Target, a DUF5615 domain-containing protein: MKFVADENLDRQVVERLRGDGHVVWYVAEMAPGVSDQDVLNLANHEQAVLVTADKDFGELVFRQHLLSPGVILLRLTELLPTVKAEVLARAITGHMKEMAGNFVVVSHRAIRIRQSRT

Starting binder, a nanobody (VHH): EVQLVESGGGVVQPGGSLRLSCAASGFTFSSYSMYWYRQAAGIERELIASIFESGATFYVDSVKGRFTISRDNSENTMYLQMNSLRAEDTGLYYCAATYLDSSGRLSEYWGQGTLVTVSS

Structure prediction before any mutation:
């Protein structure tokens, strides 16, 4: 799959996704001055899913239909970064076909999927 | 009538340089993010460099330090300066332009490509 990871995501999560064979554009590795609009443009163009821990940003993007490939919201703030990476990797393996175009919330206890209304 | 027209491709020896151009018309150039893609034989088209509306740039690791993307909004043209060319840089080079509107609709345009061959 292809992902865009926002700048606040732990590097260990990004490294795990890349190690599993996914393409990841990590905002922290982009040049200064890259805006949220720039990132969303790239993600839509490349059909990349947004991975974020920012609930308000994730909800805004999904609710306003700003990213057709969908959103994964990580609710894993209390976990060590390597544990976050493992949880996300397992969620992707188990639910890959269900993630595209949807709003997916990943927590240590559950995976919740909201479908796009359009 | 949107058009993206690439030029500047050709045959060059390893270690050489080429400068690609992408001339745009039919849309508000300064509002679009611009991209260079490369397609080698038997491989999917791959993003190699981006220059966003803001002027911010992004490069994939395989070209970082060797290629420079730029844009001239007054000339409606994007460029790719390619230095230290290698055989693996051989391929068809495409430009692309995108705009994401306030409703989340993506406008996306592609050029027809220009061929770069790196061989001795």
């Amino acid at each position: 799959m292809k992902f865009v990871a926002d700048e606040n995501l732990d590097r260990q999560v990004v490294e795990r996704l890349r190690g599993d064979g996914h393409v990841v554009w990590y905002v922290a590795e982009m040049a200064p001055g890259v805006s949220d609009q720039d990132v969303l443009n790239l993600a839509n163009h490349e059909q990349a899913v947004l991975v974020t821990a920012d609930k308000d940003f994730g909800e805004l993007v999904f609710r306003q239909h700003l990213l057709s490939p969908g959103v994964i919201l990580l609710r894993l703030t209390e976990l060590l970064p390597t544990v976050k990476a493992e949880v996300l990797a397992r969620a992707i393996t188990g639910h890959m076909k269900e993630m595209a175009g949807n709003f997916v919330v990943v927590s240590h206890r559950a995976i919740r999927i909201r479908q796009s209304r359009t | 009538e949107v058009q993206l027209v690439e030029s500047g491709g050709g045959v060059v020896q390893p270690g050489g340089s080429l400068r690609l151009s992408c001339a745009a018309s039919g849309f508000t150039f300064s509002s679009y993010s611009m991209y260079w893609y490369r397609q080698a034989a038997g491989i999917e088209r791959e993003l190699i460099a981006s220059i966003f509306e803001s002027g911010a740039t992004f490069y994939v690791d395989s070209v970082k330090g060797r290629f420079t993307i730029s844009r001239d909004n007054s000339e409606n043209t994007m460029y790719l300066q390619m230095n230290s060319l290698r055989a693996e840089d051989t391929g068809l080079y495409y430009c692309a332009a995108t705009y994401l509107d306030s409703s989340g609709r993506l406008s996306e345009y592609w050029g027809q490509g220009t061929l770069v061959t790196v061989s001795s």

The site centres on a target helix that presents Gln37, Asp38, Leu40, Asn41, Leu42, Asn44, His45 and Glu46, beside a hydrophobic patch formed by Trp25 on a strand and Met30 and Val34 in a loop. The binder's CDR2 covers the patch and reaches target Asp38, while CDR3 lies along the helix. Target His45 is surrounded by binder Tyr35, Tyr37, Thr98, Leu106, Glu108 and Trp110. All structures are predictions, and every change in binding is computed from them rather than measured. Each mutant alters the working design, the best binder up to that point, which is initially the starting sequence.

Ala56→Leu is expected to reduce affinity. The CDR2 alanine rests its methyl group against target Val34, and with leucine the binder can no longer be placed reliably. A larger side chain may fit poorly so close to the target loop.

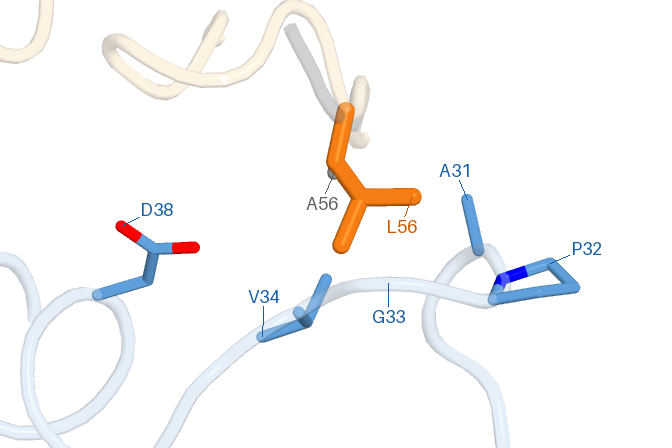
Ala56→Leu overlaid on the working design's pose, with the old side chain in gray, the new one in orange and target Ala31, Pro32, Gly33, Val34 and Asp38 in blue. Each close-up shows one of several predicted models, with close polar atoms joined by dashes; the text goes by what most predictions agree on, which may be fewer bonds.

Phe52→Gly is predicted to be deleterious. This CDR2 ring lies against target Val34 and Asp38, spanning the loop and the helix. The mutant's binding mode is uncertain, but glycine removes the whole side chain and probably leaves that surface uncovered.

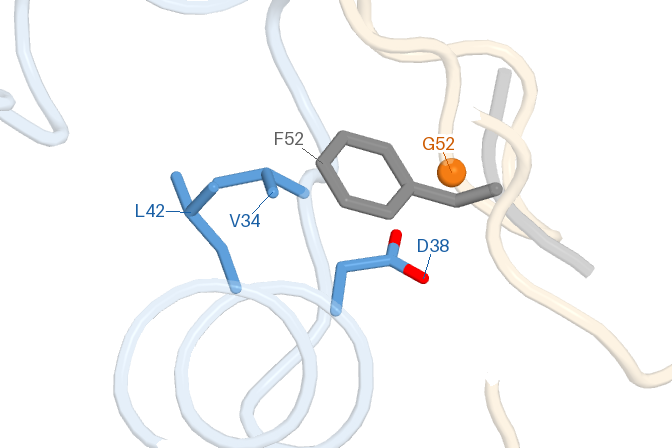
Phe52→Gly beside target Val34, Asp38 and Leu42.

Phe52→Arg/Ala56→His/Leu100→Asn scores below the working design. Binder Phe52 and Ala56 both contact target Val34, while Leu100 in CDR3 meets target Leu40 and hydrogen bonds through its backbone to Gln37 and Asn41. Polar replacements plausibly suit the nonpolar contacts less well, although no dependable complex emerges and the loss cannot be assigned to one mutation.

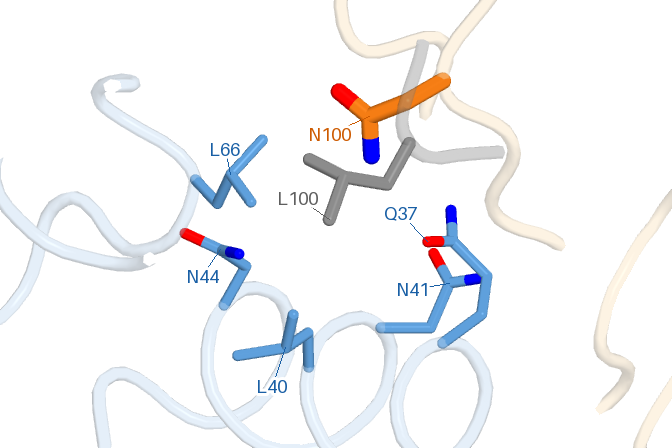
Leu100→Asn overlaid on the working design's pose, with target Gln37, Leu40, Asn41, Asn44 and Leu66.

Leu106→Thr underperforms in silico. The CDR3 leucine leans on target Asn44 and His45, an example of polar residues offering surface for packing. Threonine is shorter and more polar and may cover them less well, though its contacts remain unresolved.

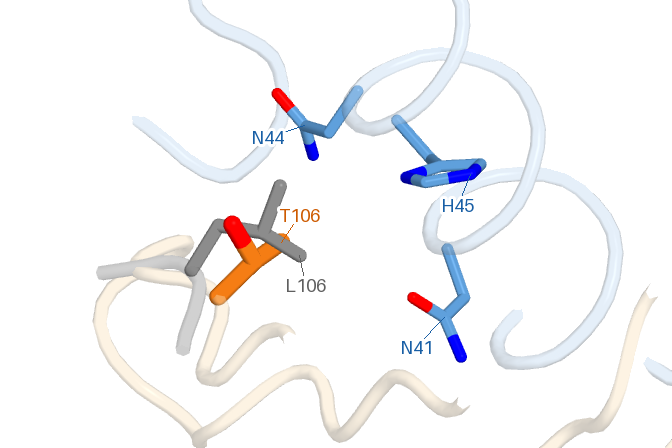
Leu106→Thr near target Asn41, Asn44 and His45.

Phe58→Met is predicted to boost binding. Both side chains at this CDR2 position contact target Trp25 and Met30, so the partners alone do not explain the gain. An aliphatic chain may settle against the patch more easily than a flat, rigid ring. Met58 enters the working design.

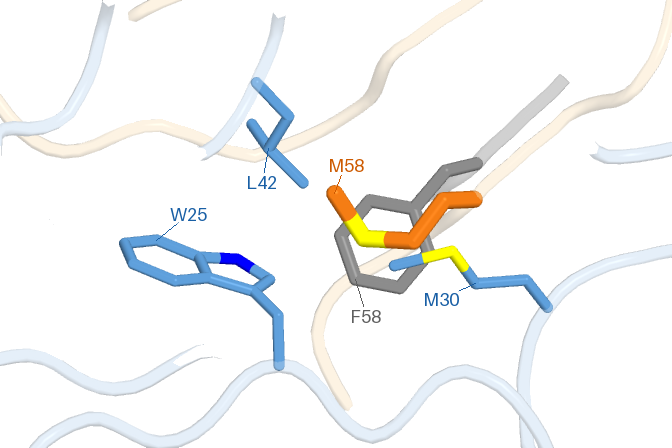
Phe58→Met with target Trp25, Met30 and Leu42.

Thr98→Tyr is expected to reduce affinity sharply. The CDR3 threonine hydrogen bonds to target Asn41 and sits against His45, whereas the mutant has no well-defined placement. Tyrosine carries its hydroxyl at the end of a bulky ring, which probably both crowds the helix and overshoots the hydrogen-bond partner.

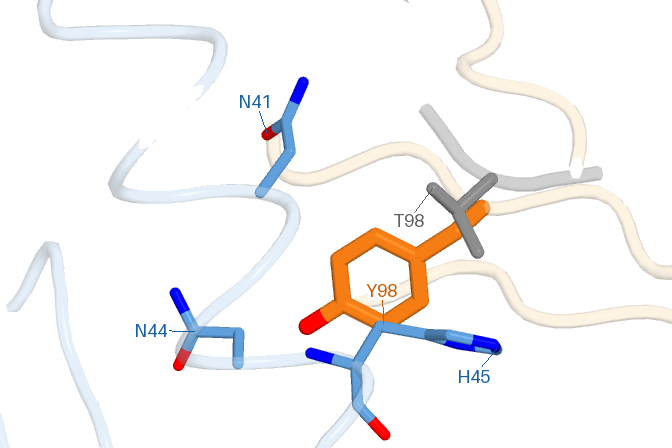
Thr98→Tyr beside target Asn41, Asn44 and His45.

Phe52→His scores far below the working design, in which the phenylalanine now contacts target Leu42 as well as Val34 and Asp38. The histidine complex is too uncertain to interpret. Because histidine is also aromatic, but smaller and more polar, the result suggests that this position needs hydrophobic bulk and that a ring alone is insufficient.

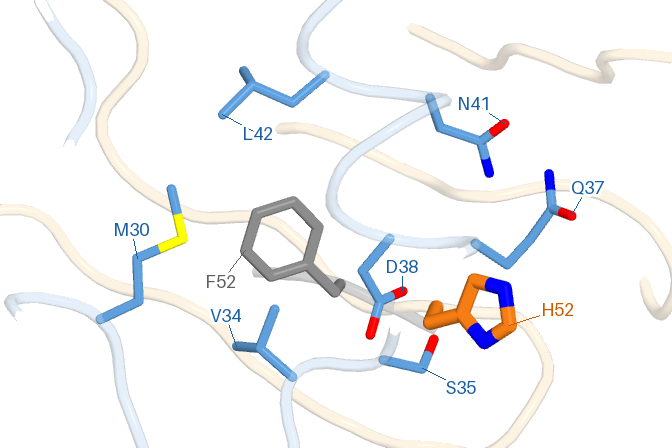
Phe52→His among target residues including Met30, Val34, Asp38 and Leu42.

Asp101→Thr is predicted to be neutral. Neither residue at this CDR3 position keeps a consistent contact with the target, which may be why removing the charge matters little. The working design retains Asp101.

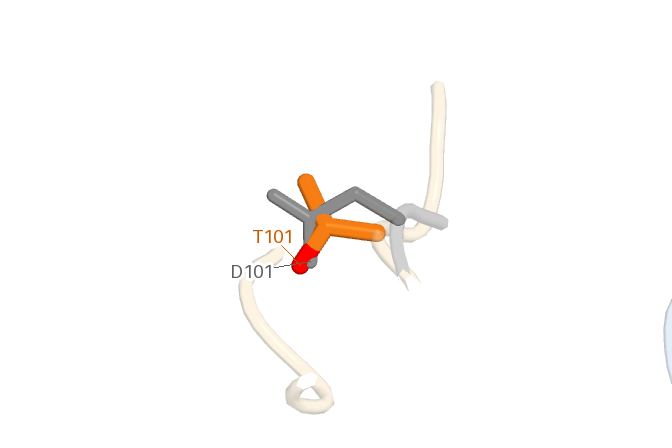
Asp101→Thr, with no target residue close enough to be drawn.

Met58→Leu leaves predicted affinity about the same. Leucine preserves the contacts with target Trp25 and Met30, suggesting that the patch accepts a medium-sized aliphatic side chain with no particular need for sulfur. Met58 stays in the working design.

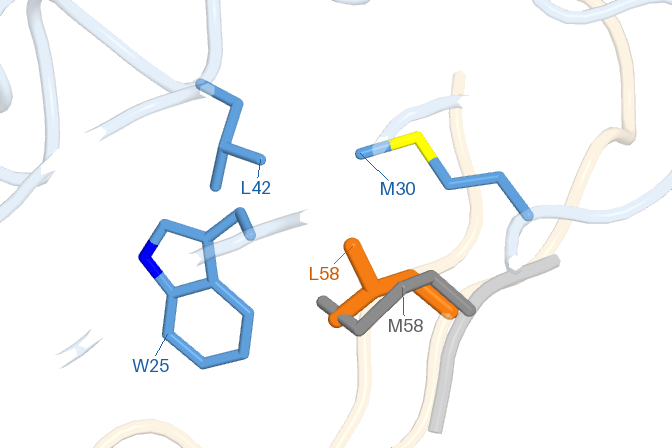
Met58→Leu with target Trp25, Met30 and Leu42.

Tyr99→Phe scores about level with the working design and is not adopted. Either ring at this CDR3 position only grazes target Asn41, so the tyrosine hydroxyl appears dispensable.

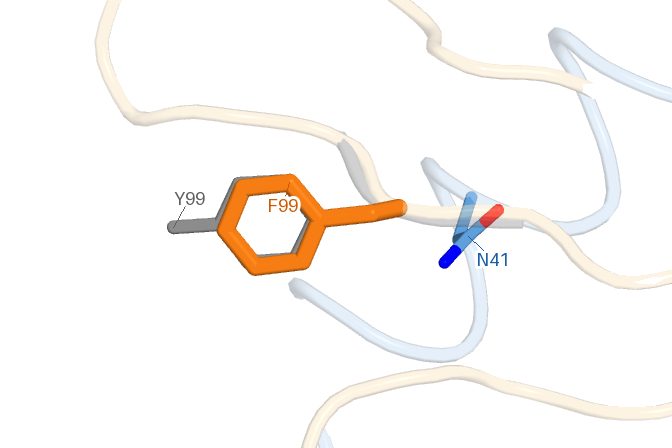
Tyr99→Phe near target Asn41.

Ser33→Thr/Leu100→Val/Ser102→Asp is predicted to diminish binding greatly. In the working design, CDR1 Ser33 hydrogen bonds to target Asn41. Binder Leu100 contacts target Leu40 and Asn41 and makes a backbone hydrogen bond to Gln37, while binder Ser102 brushes target Leu66. The shorter valine, the extra methyl of threonine or the new charge could each be responsible, and without a trustworthy structure or single mutants they cannot be separated.

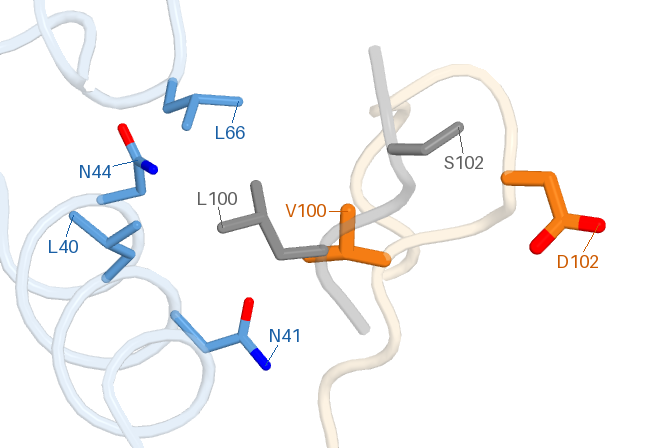
Leu100→Val and Ser102→Asp with target Leu40, Asn41, Asn44 and Leu66.

Tyr99→Gly is predicted to be strongly deleterious, and the binder's position on the target becomes uncertain. The tyrosine's marginal contact with target Asn41 does not explain so large an effect. Since phenylalanine is tolerated, the ring may support the shape of CDR3, which a flexible glycine would loosen.

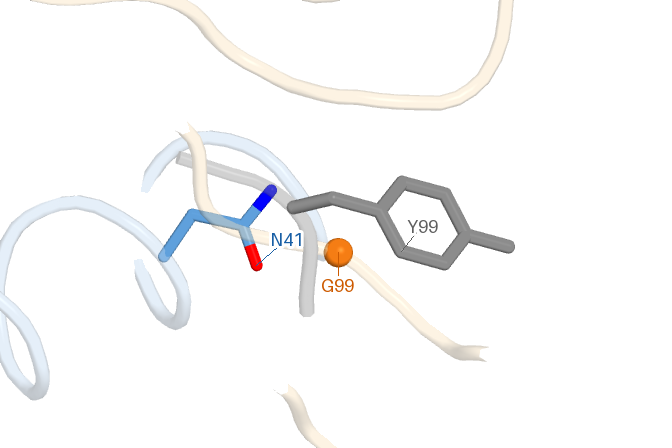
Tyr99→Gly near target Asn41.

Glu53→Ser is expected to enhance affinity. The CDR2 glutamate places its negative charge near that of target Asp38, whereas the uncharged serine makes only glancing contact there. Relief of this repulsion is the likely benefit, and it comes despite the loss of the hydrogen bond between binder Ser33 and target Asn41. The working design now carries Ser53 and Met58.

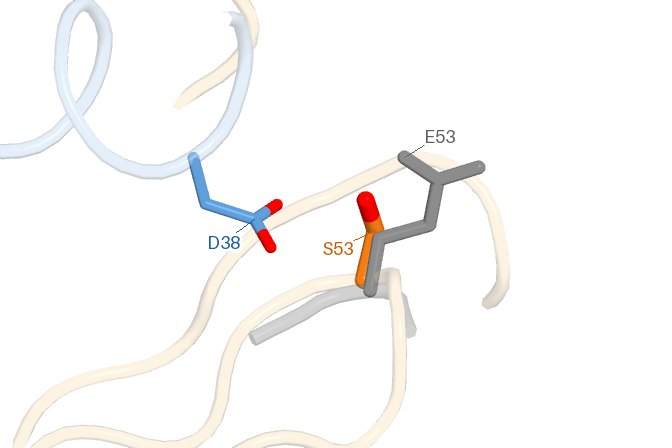
Glu53→Ser beside target Asp38.

Tyr35→His/Phe52→Pro/Glu108→Arg underperforms by a wide margin in silico. Binder Tyr35 and Glu108 both lie against target His45, the glutamate also hydrogen bonding to it, and binder Phe52 covers target Val34, Asp38 and Leu42. The mutant yields no reliable arrangement. It shrinks one ring, replaces another with backbone-constraining proline and reverses a charge, any of which could contribute.

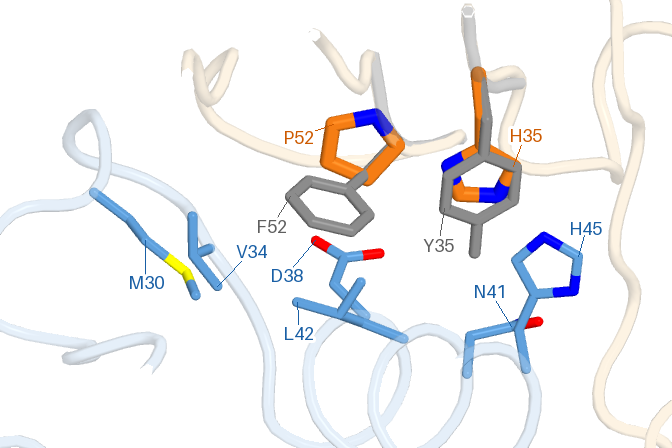
Tyr35→His and Phe52→Pro overlaid on the working design's pose, with target Met30, Val34, Asp38, Asn41, Leu42 and His45.

Ala56→Leu, now in the Ser53/Met58 background, again scores below the working design. Leucine keeps alanine's contact with target Val34 and adds Ala31 and Gly33, while binder Met58 reaches target Leu42. However, the backbone hydrogen bond between binder Thr57 and target Ala31 disappears. The larger side chain may shift CDR2 against the target loop at a cost that the extra packing does not repay.

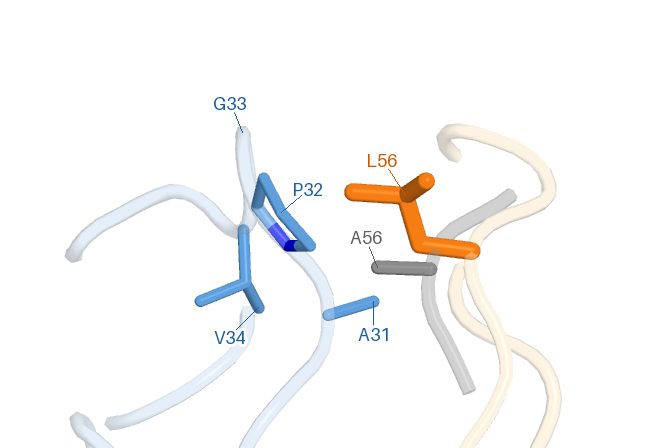
Ala56→Leu with target Ala31, Pro32, Gly33 and Val34.

Ser33→Gln/Met58→Ile/Thr98→Ser is predicted to boost binding greatly and becomes the working design. Binder Ser33 only skims target Asp38 and Asn41, whereas the longer Gln33 rests on Leu42. Binder Ile58 keeps the contacts with target Trp25 and Met30 and also reaches Leu42. Binder Ser98 preserves threonine's hydrogen bond to target Asn41 and its contact with His45, and adds a backbone hydrogen bond to Asn41.

The rest of CDR2 adjusts as well. Binder Phe52 gains contact with target Met30, while binder Ser54, Ala56 and Thr57 lose their respective interactions with target Asp38, Val34 and Ala31. Closer packing around target Leu42 and firmer anchoring at Asn41 may outweigh those losses, but no single mutation can be credited.

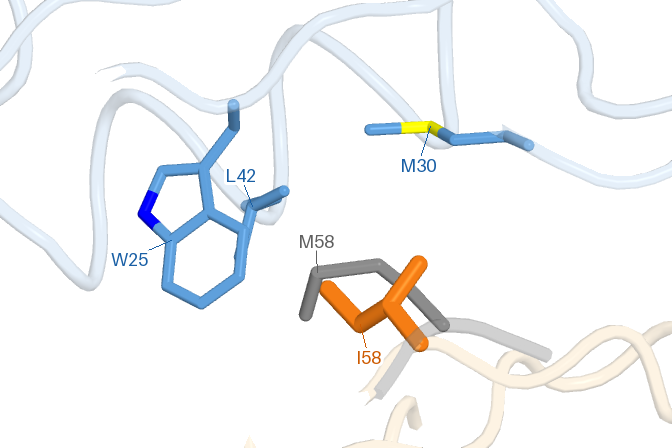
Met58→Ile with target Trp25, Met30 and Leu42.

Tyr35→Ser is expected to reduce affinity. The CDR1 tyrosine lies against target His45, which serine scarcely reaches. Binder Gln33 gains a contact with target Asn41, but this apparently does not replace the broad surface of the ring, and Tyr35 is retained.

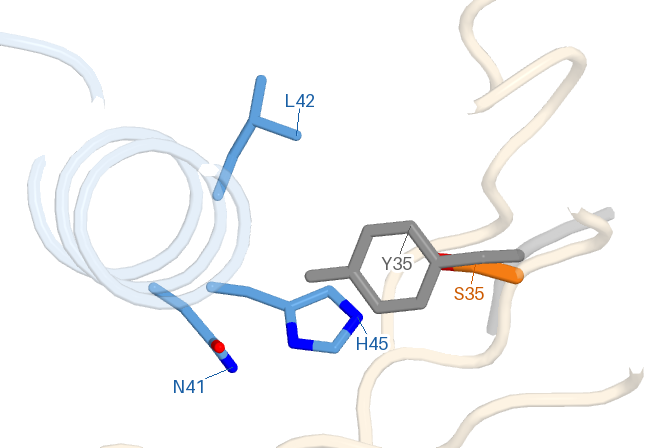
Tyr35→Ser beside target Asn41, Leu42 and His45.

The best design of the series differs from the start by Ser33→Gln/Glu53→Ser/Phe58→Ile/Thr98→Ser. It scores far above the starting binder, and its interface is predicted with confidence.

Final binder: EVQLVESGGGVVQPGGSLRLSCAASGFTFSSYQMYWYRQAAGIERELIASIFSSGATIYVDSVKGRFTISRDNSENTMYLQMNSLRAEDTGLYYCAASYLDSSGRLSEYWGQGTLVTVSS

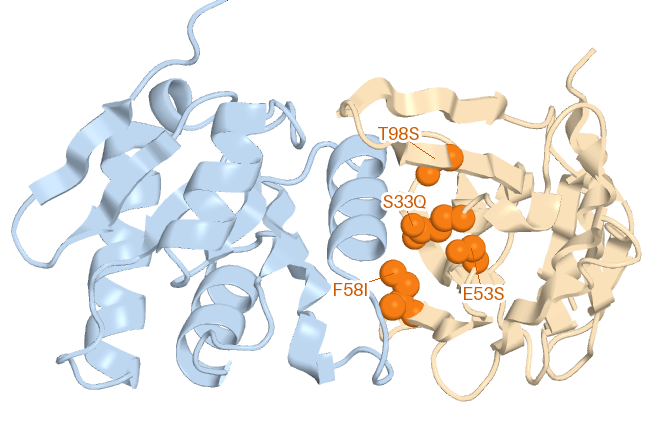
The final complex, with the target in pale blue, the binder in pale orange and the side chains that differ from the start as orange spheres.

Against this target, the predictions favor hydrophobic cover over Trp25, Met30, Val34 and Leu42. The binder supplies it with Phe52 and a medium-sized aliphatic residue at position 58, supported by framework Leu47 and Val60 on target Trp25. At binder position 58, methionine outranks phenylalanine, leucine matches methionine, and isoleucine belongs to the best combination, together with Gln33 and Ser98.

Along the helix, the predictions favor enclosing target His45 with binder Tyr35, Tyr37, Glu108 and Trp110, with Tyr37 and Glu108 providing hydrogen bonds and Tyr37 also bonding to target Glu46. A small hydroxyl-bearing residue at binder position 98 suits target Asn41, and leucines at binder positions 100 and 106 cover target Leu40 and Asn44. In the binder, a small neutral residue is preferred at position 53 and an aromatic ring at position 99, even though that ring makes little contact. The predictions disfavor a negative charge near target Asp38, added bulk at binder positions 56 and 98, and smaller or more polar replacements for binder Tyr35, Phe52 and Leu106.